Side-chain changes in a minibinder against a bacterial CULT domain

Aromatic rings, histidines and arginines lie close together at this site, along with exposed loop backbone. A partner has to cover the nonpolar faces while satisfying the polar groups beside them. The target was a CULT domain-containing protein from Pseudomonadota, and the binder had 85 residues. All structures and binding effects described here were predicted, not measured.

Target sequence: MLFFDPHREAERRQSQLAQAQPKEEREKRLFCAACKQPVTHQDERIAVAGGHEHRCANPHGLSFRIGCFRDAAGCAAVGAATIEYTWFQGYAWRIAVCAHCRAHLGWRFEADAERFHGLIVDRLTSIGPARGS

Starting binder sequence: MSKELEEKIKDLKDDEILIVDAKALGPSPASESSYKVVNKEEFEKIAKGVKGILKIGDVYHATNEDKDGKVYEAFVKNPELLKKQ

In the starting model, a binder loop set P27 against target Y85, W87, W93 and W107. Binder strands lay across target H104 and R123, and the binder's N-terminus met the target loop around H60. Each trial mutated the best binder so far, called the reference.

Under the A30Y variant, interaction with the target was predicted to be about the same. Tyrosine at this loop position packed on target H60, as alanine had, while the binder's N-terminus lost contact with target N58 and P59. The larger ring brought no evident net benefit, and the starting design remained the reference.

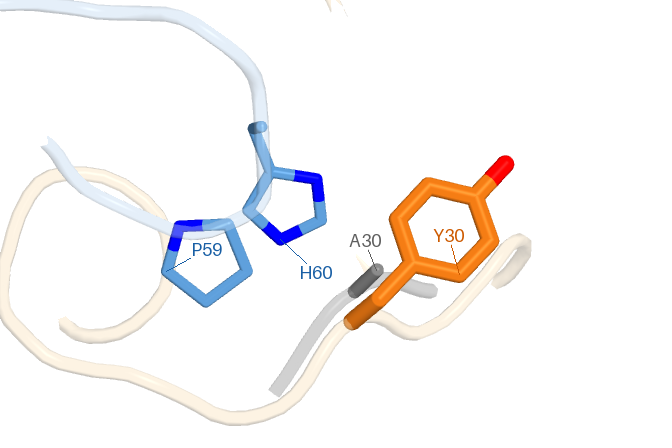
A30Y beside target P59 and H60, with the old side chain gray, the new one orange and target residues blue. Throughout, dashed lines are the polar contacts of just the one model drawn; the discussion ignores those that don't recur across predictions.

In the E6P variant, the binder's modelled hold on the target was stronger. Glutamate in the first helix had only grazed the target, whereas proline packed on target G61 and L62. Binder S28 also gained a hydrogen bond to target H60, although binder M1 lost packing. A compact, uncharged residue probably suited this surface better. E6P became the reference.

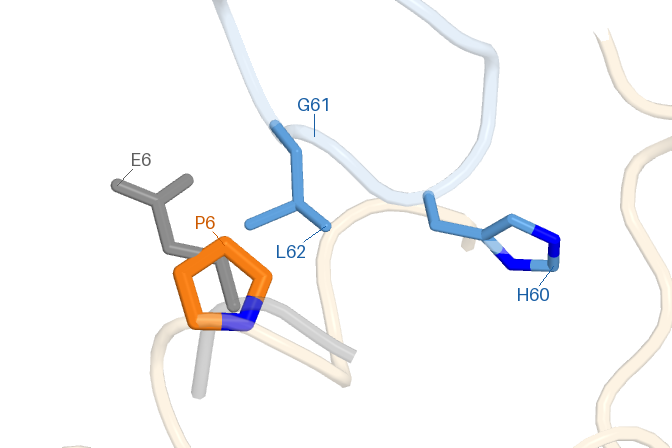
E6P with target H60, G61 and L62.

Variant I19V+V59Y was predicted to lower affinity and was dropped. Neither strand position had steady target contact before or after. Binder S28 and P29 lost hydrogen bonds to target H60, while binder A30 and Y35 gained them. The effect was presumably indirect and could not be assigned to either mutation.

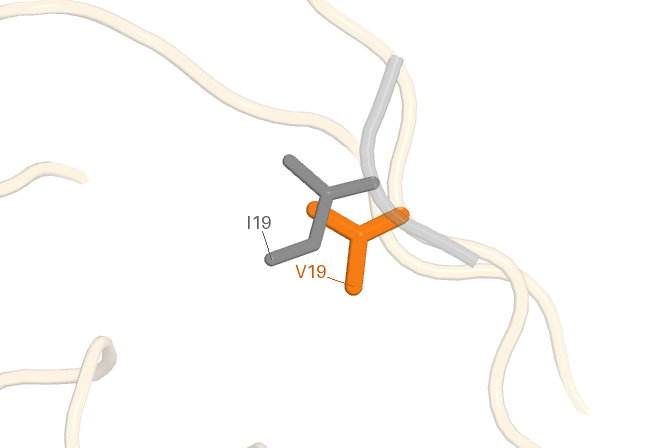
I19V, with no target residue close enough to be drawn.

Under K23R, the computed interaction was essentially unaffected. The loop lysine had packed on target W93, whereas arginine only brushed target T82, W93 and I95. That packing seemed to matter little, and the reference kept lysine.

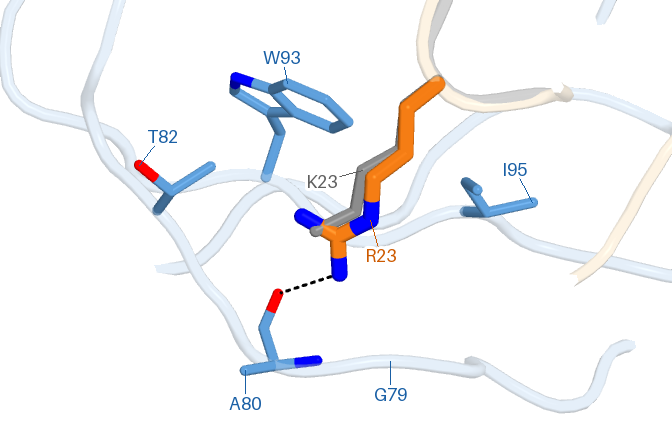
K23R near target T82, W93 and I95.

With L5V, the predicted hold was weaker. Valine in the first helix still packed on target H60 and L62 and added a backbone hydrogen bond to H60, but binder S28 and P29 lost their bonds to that histidine. The shorter, branched side chain may have seated the target loop differently. Leucine stayed.

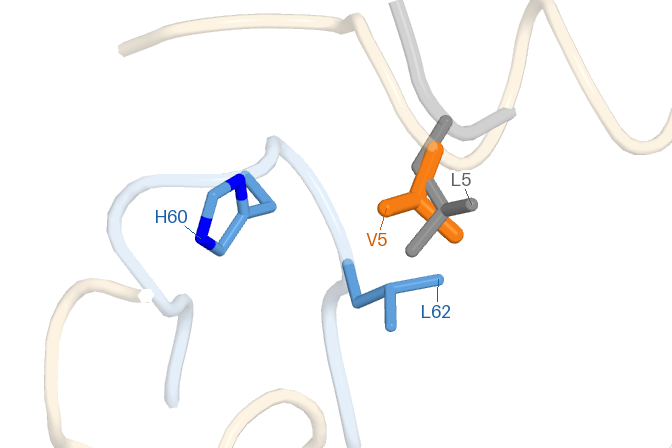
L5V against target H60 and L62.

Variant P6S was computed to preserve affinity. Serine gave up proline's packing on target L62, kept contact with target G61, and hydrogen-bonded to the backbone of target H60 and G61. Small size therefore seemed more important here than the proline ring itself. The reference was unchanged.

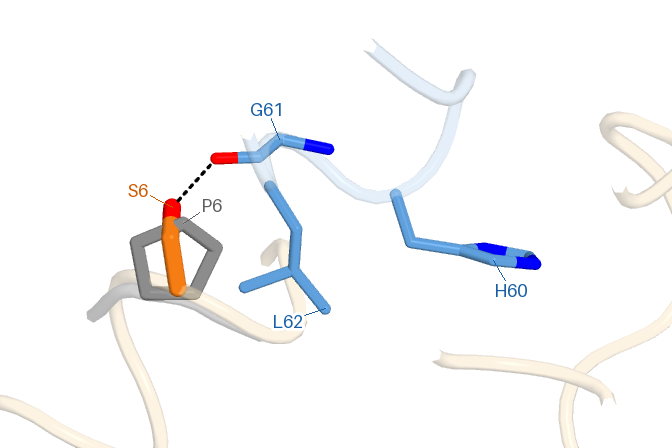
P6S with target H60, G61 and L62.

Under P27E+K51R, interaction was predicted to be strongly disfavoured, and no reliable bound arrangement emerged. In the reference, these loop residues had packed on the target's aromatic cluster and on target C101, respectively. Burying a carboxylate among tryptophans would be costly, but the arginine's share could not be separated. Both were discarded.

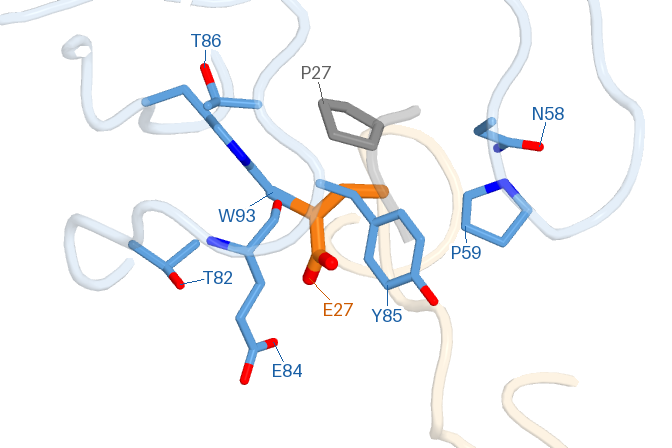
P27E among target residues including E84, Y85, T86 and W93.

With A30Y, now on the P6 background, the modelled hold was weaker. Alanine had packed on target P59. Tyrosine lost that contact and scarcely reached target H60, while binder S28 lost its hydrogen bond to H60. The ring apparently found no good seat in this pose, so alanine remained.

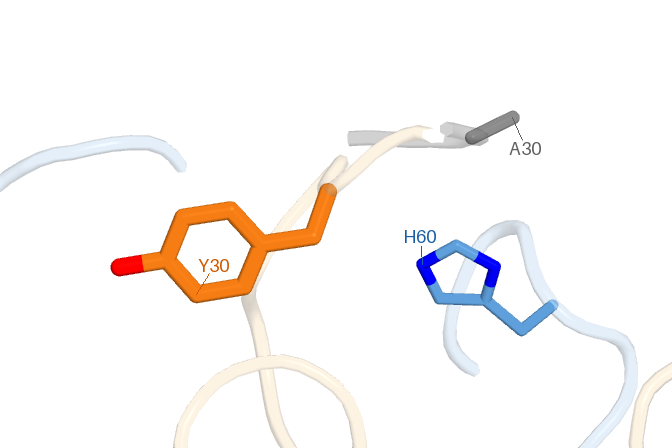
A30Y near target H60, with the old binder laid onto the new pose.

Variant K3I was expected to leave affinity about level and was not adopted. Near the N-terminus, lysine had only skimmed target P59 and H60, and isoleucine only skimmed H60. The bond from binder S28 to target H60 disappeared here too, so its loss alone did not explain the earlier setbacks.

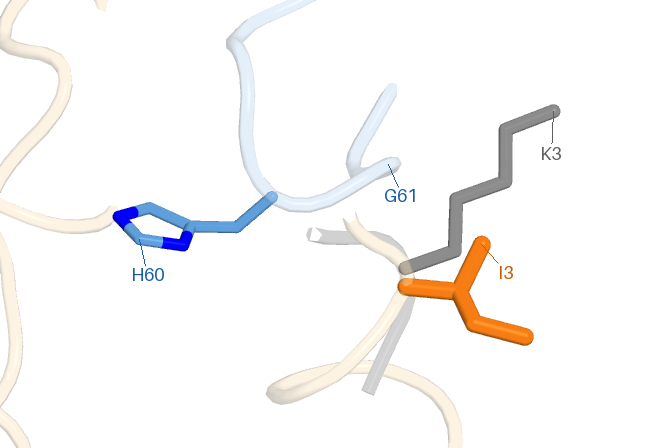
K3I near target H60 and G61.

Under T63D, predicted interaction was strongly disfavoured, and the complex could not be modelled with confidence. The strand threonine had packed on target A103 and H104 and hydrogen-bonded to the H104 backbone. Aspartate lacks both the methyl group and the hydroxyl donor, and it favours strands less, any of which might have contributed. Threonine was retained.

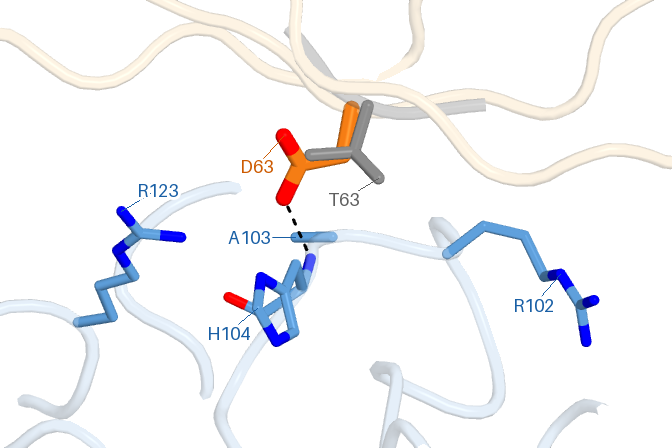
T63D beside target R102, A103, H104 and R123.

In the H61Q+E73F variant, the computed hold was stronger. On neighbouring binder strands, glutamine hydrogen-bonded to target H104 and R123, where histidine had hardly touched R123, and phenylalanine exchanged glutamate's salt bridge with R123 for packing on target I95 and H104. The pair plausibly divided the work, with the amide serving polar groups and the ring covering nonpolar surface. Both entered the reference.

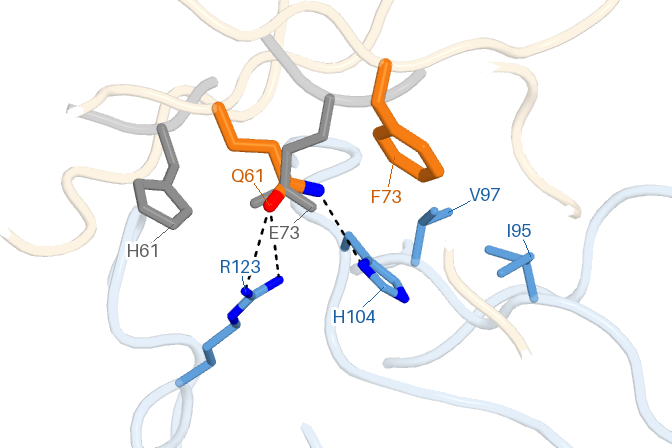
H61Q+E73F with target I95, V97, H104 and R123.

Variant L54G was predicted to lower affinity sharply and was rejected. The strand leucine had packed on target A34, A103 and R123, while glycine made no steady contact. Binder I56 picked up packing on R123, evidently without compensating. Removing the side chain probably left a gap and may also have loosened the strand.

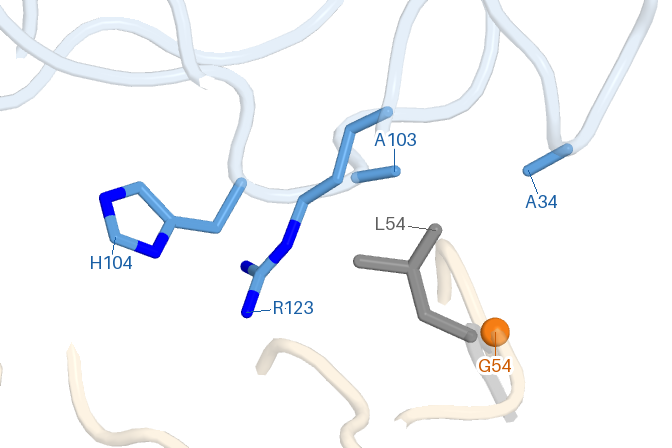
L54G opposite target A34, A103, H104 and R123.

Under P27S+G52A, modelled interaction was strongly disfavoured. Serine hydrogen-bonded to the backbone of target Y85 and still touched Y85 and W93, but lost proline's packing on target T86 and W87. In another loop, alanine replaced glycine's backbone hydrogen bond to target C101 with packing on C101 and A103. Poorer aromatic coverage or crowding by the new methyl could each have been responsible. Neither mutation was kept.

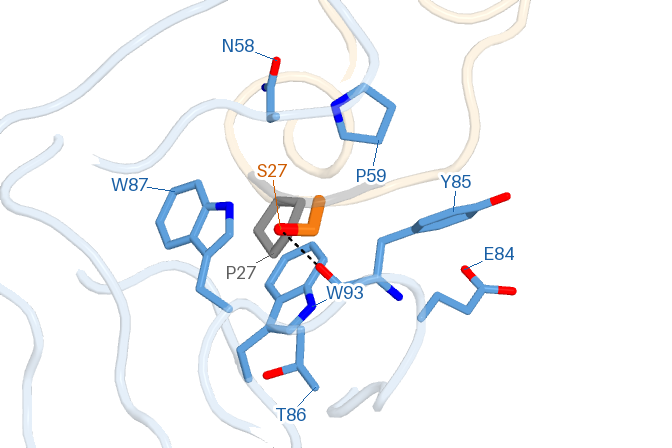
P27S with target residues including Y85, T86, W87 and W93.

With S28E, the predicted hold was weaker. Serine had packed on target W93. Glutamate kept that contact, reached target Y85 and made a backbone hydrogen bond to target H60, while binder P29 lost its own. The added contacts did not explain the decline, though a charge beside aromatic rings may have been costly. Serine stayed.

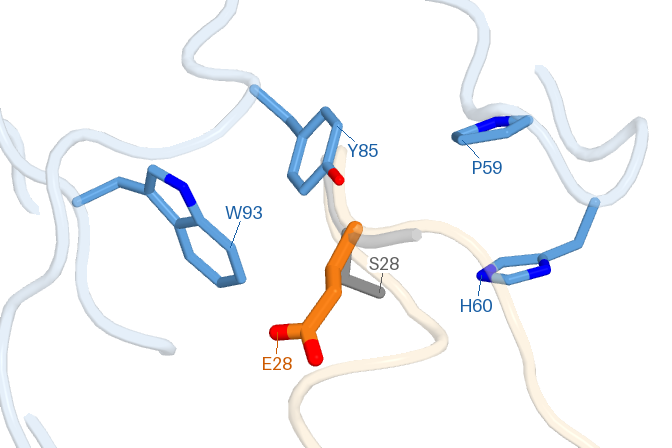
S28E with target P59, H60, Y85 and W93.

Variant Q61H was computed to lower affinity. Histidine packed on target H104 but lacked glutamine's hydrogen bonds to target H104 and R123. Because binder F73 remained, this reversion showed that glutamine contributed on this background, probably through its flexible amide. Q61 was retained.

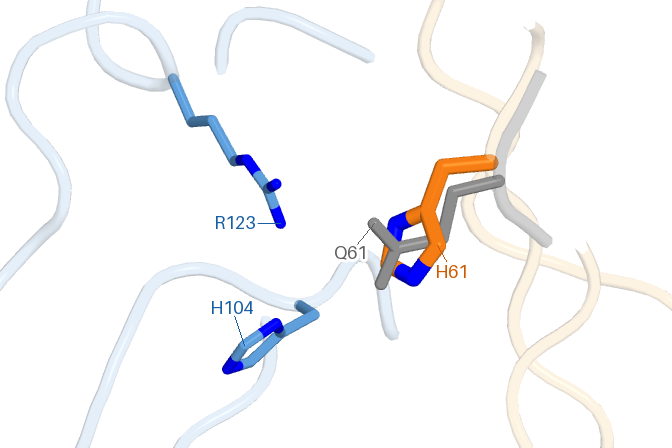
Q61H beside target H104 and R123.

Under K51R+F73Y, predicted interaction was disfavoured. Arginine kept lysine's packing on target R102 and added target C101, but brought its positive charge close to that of R102. Tyrosine kept phenylalanine's contact with target H104 and lost target I95, while binder Q61 lost its hydrogen bonds. Charge repulsion and an awkward hydroxyl were both plausible causes, and the pair was dropped.

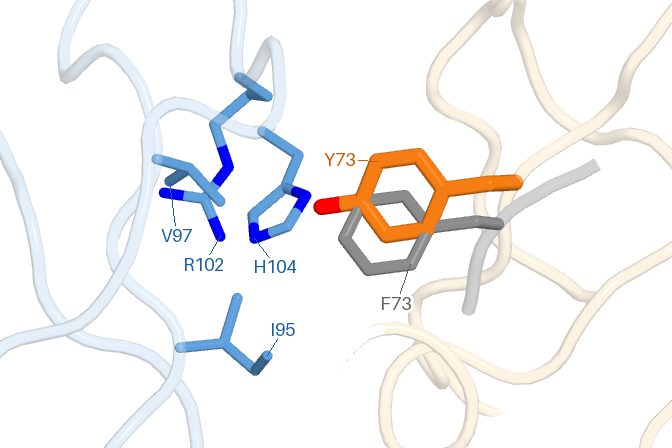
F73Y with target I95, V97, R102 and H104.

With A30Y, this time alongside P6, Q61 and F73, the modelled hold was stronger. Alanine had made only glancing contact with target P59 and H60, whereas tyrosine packed on H60. Binder Y35 and the S28 backbone gained hydrogen bonds to H60, and the binder L25 backbone gained one to target W107. Given its earlier neutral and unfavourable results, tyrosine seemed to help only when the surrounding loop settled suitably. It joined the reference.

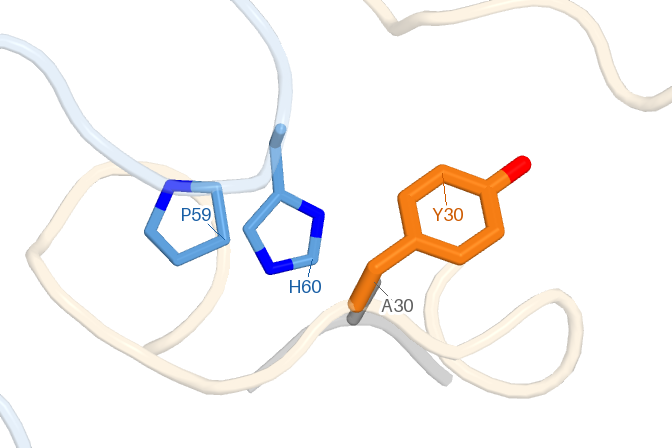
A30Y with target P59 and H60.

Variant Y35N+Q61D was predicted to lower affinity greatly. The strand tyrosine had packed on target H60 and hydrogen-bonded to it, while asparagine made no steady contact. Aspartate formed a salt bridge with target R123, which glutamine only grazed in this reference. The bonds from binder L25 to target W107 and from the binder S28 side chain to H60 also vanished. The salt bridge did not rescue the pair, though neither mutation was isolated, and both were discarded.

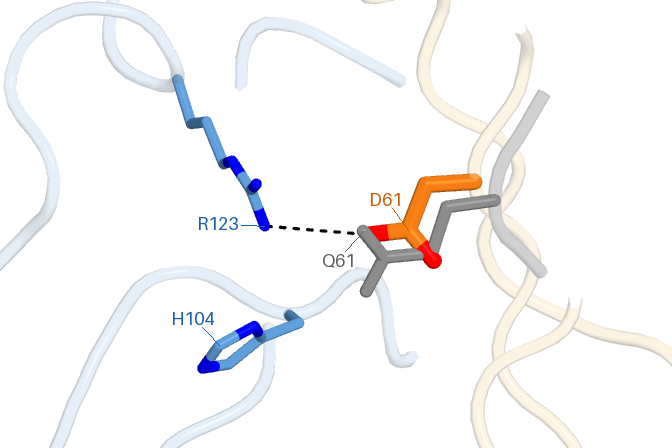
Q61D beside target H104 and R123.

The best design carried E6P+A30Y+H61Q+E73F. It was predicted to bind far better than the start, with a confidently modelled interface.

Final binder sequence: MSKELPEKIKDLKDDEILIVDAKALGPSPYSESSYKVVNKEEFEKIAKGVKGILKIGDVYQATNEDKDGKVYFAFVKNPELLKKQ

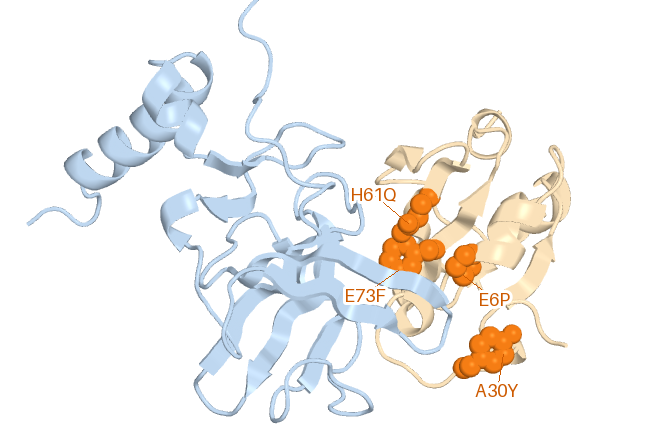
The final complex, with the target pale blue, the binder pale orange and side chains that differ from the start as orange spheres.

Around target H60, G61 and L62, the predictions favoured leucine at binder position 5, a small uncharged residue at 6 and serine over glutamate at 28. Binder Y30 and Y35 both met H60, although the benefit of Y30 depended on background. The best design also kept P27 against the target's aromatic cluster and G52 against the backbone of target C101, with support for P27, G52 and Y35 coming only from paired mutations.

Along target A103, H104 and R123, the predictions favoured nonpolar bulk at binder position 54, threonine at 63 and a neutral amide at 61, accompanied by F73 on target I95 and H104. They argued against stripping the side chain from position 54 and against adding negative charge at 28 or 63. Variants with acids at 27 or 61, or arginine at 51, also fared poorly, though each carried a second mutation. Even beside the target's arginines, close packing and neutral hydrogen bonding were favoured over added acidic groups.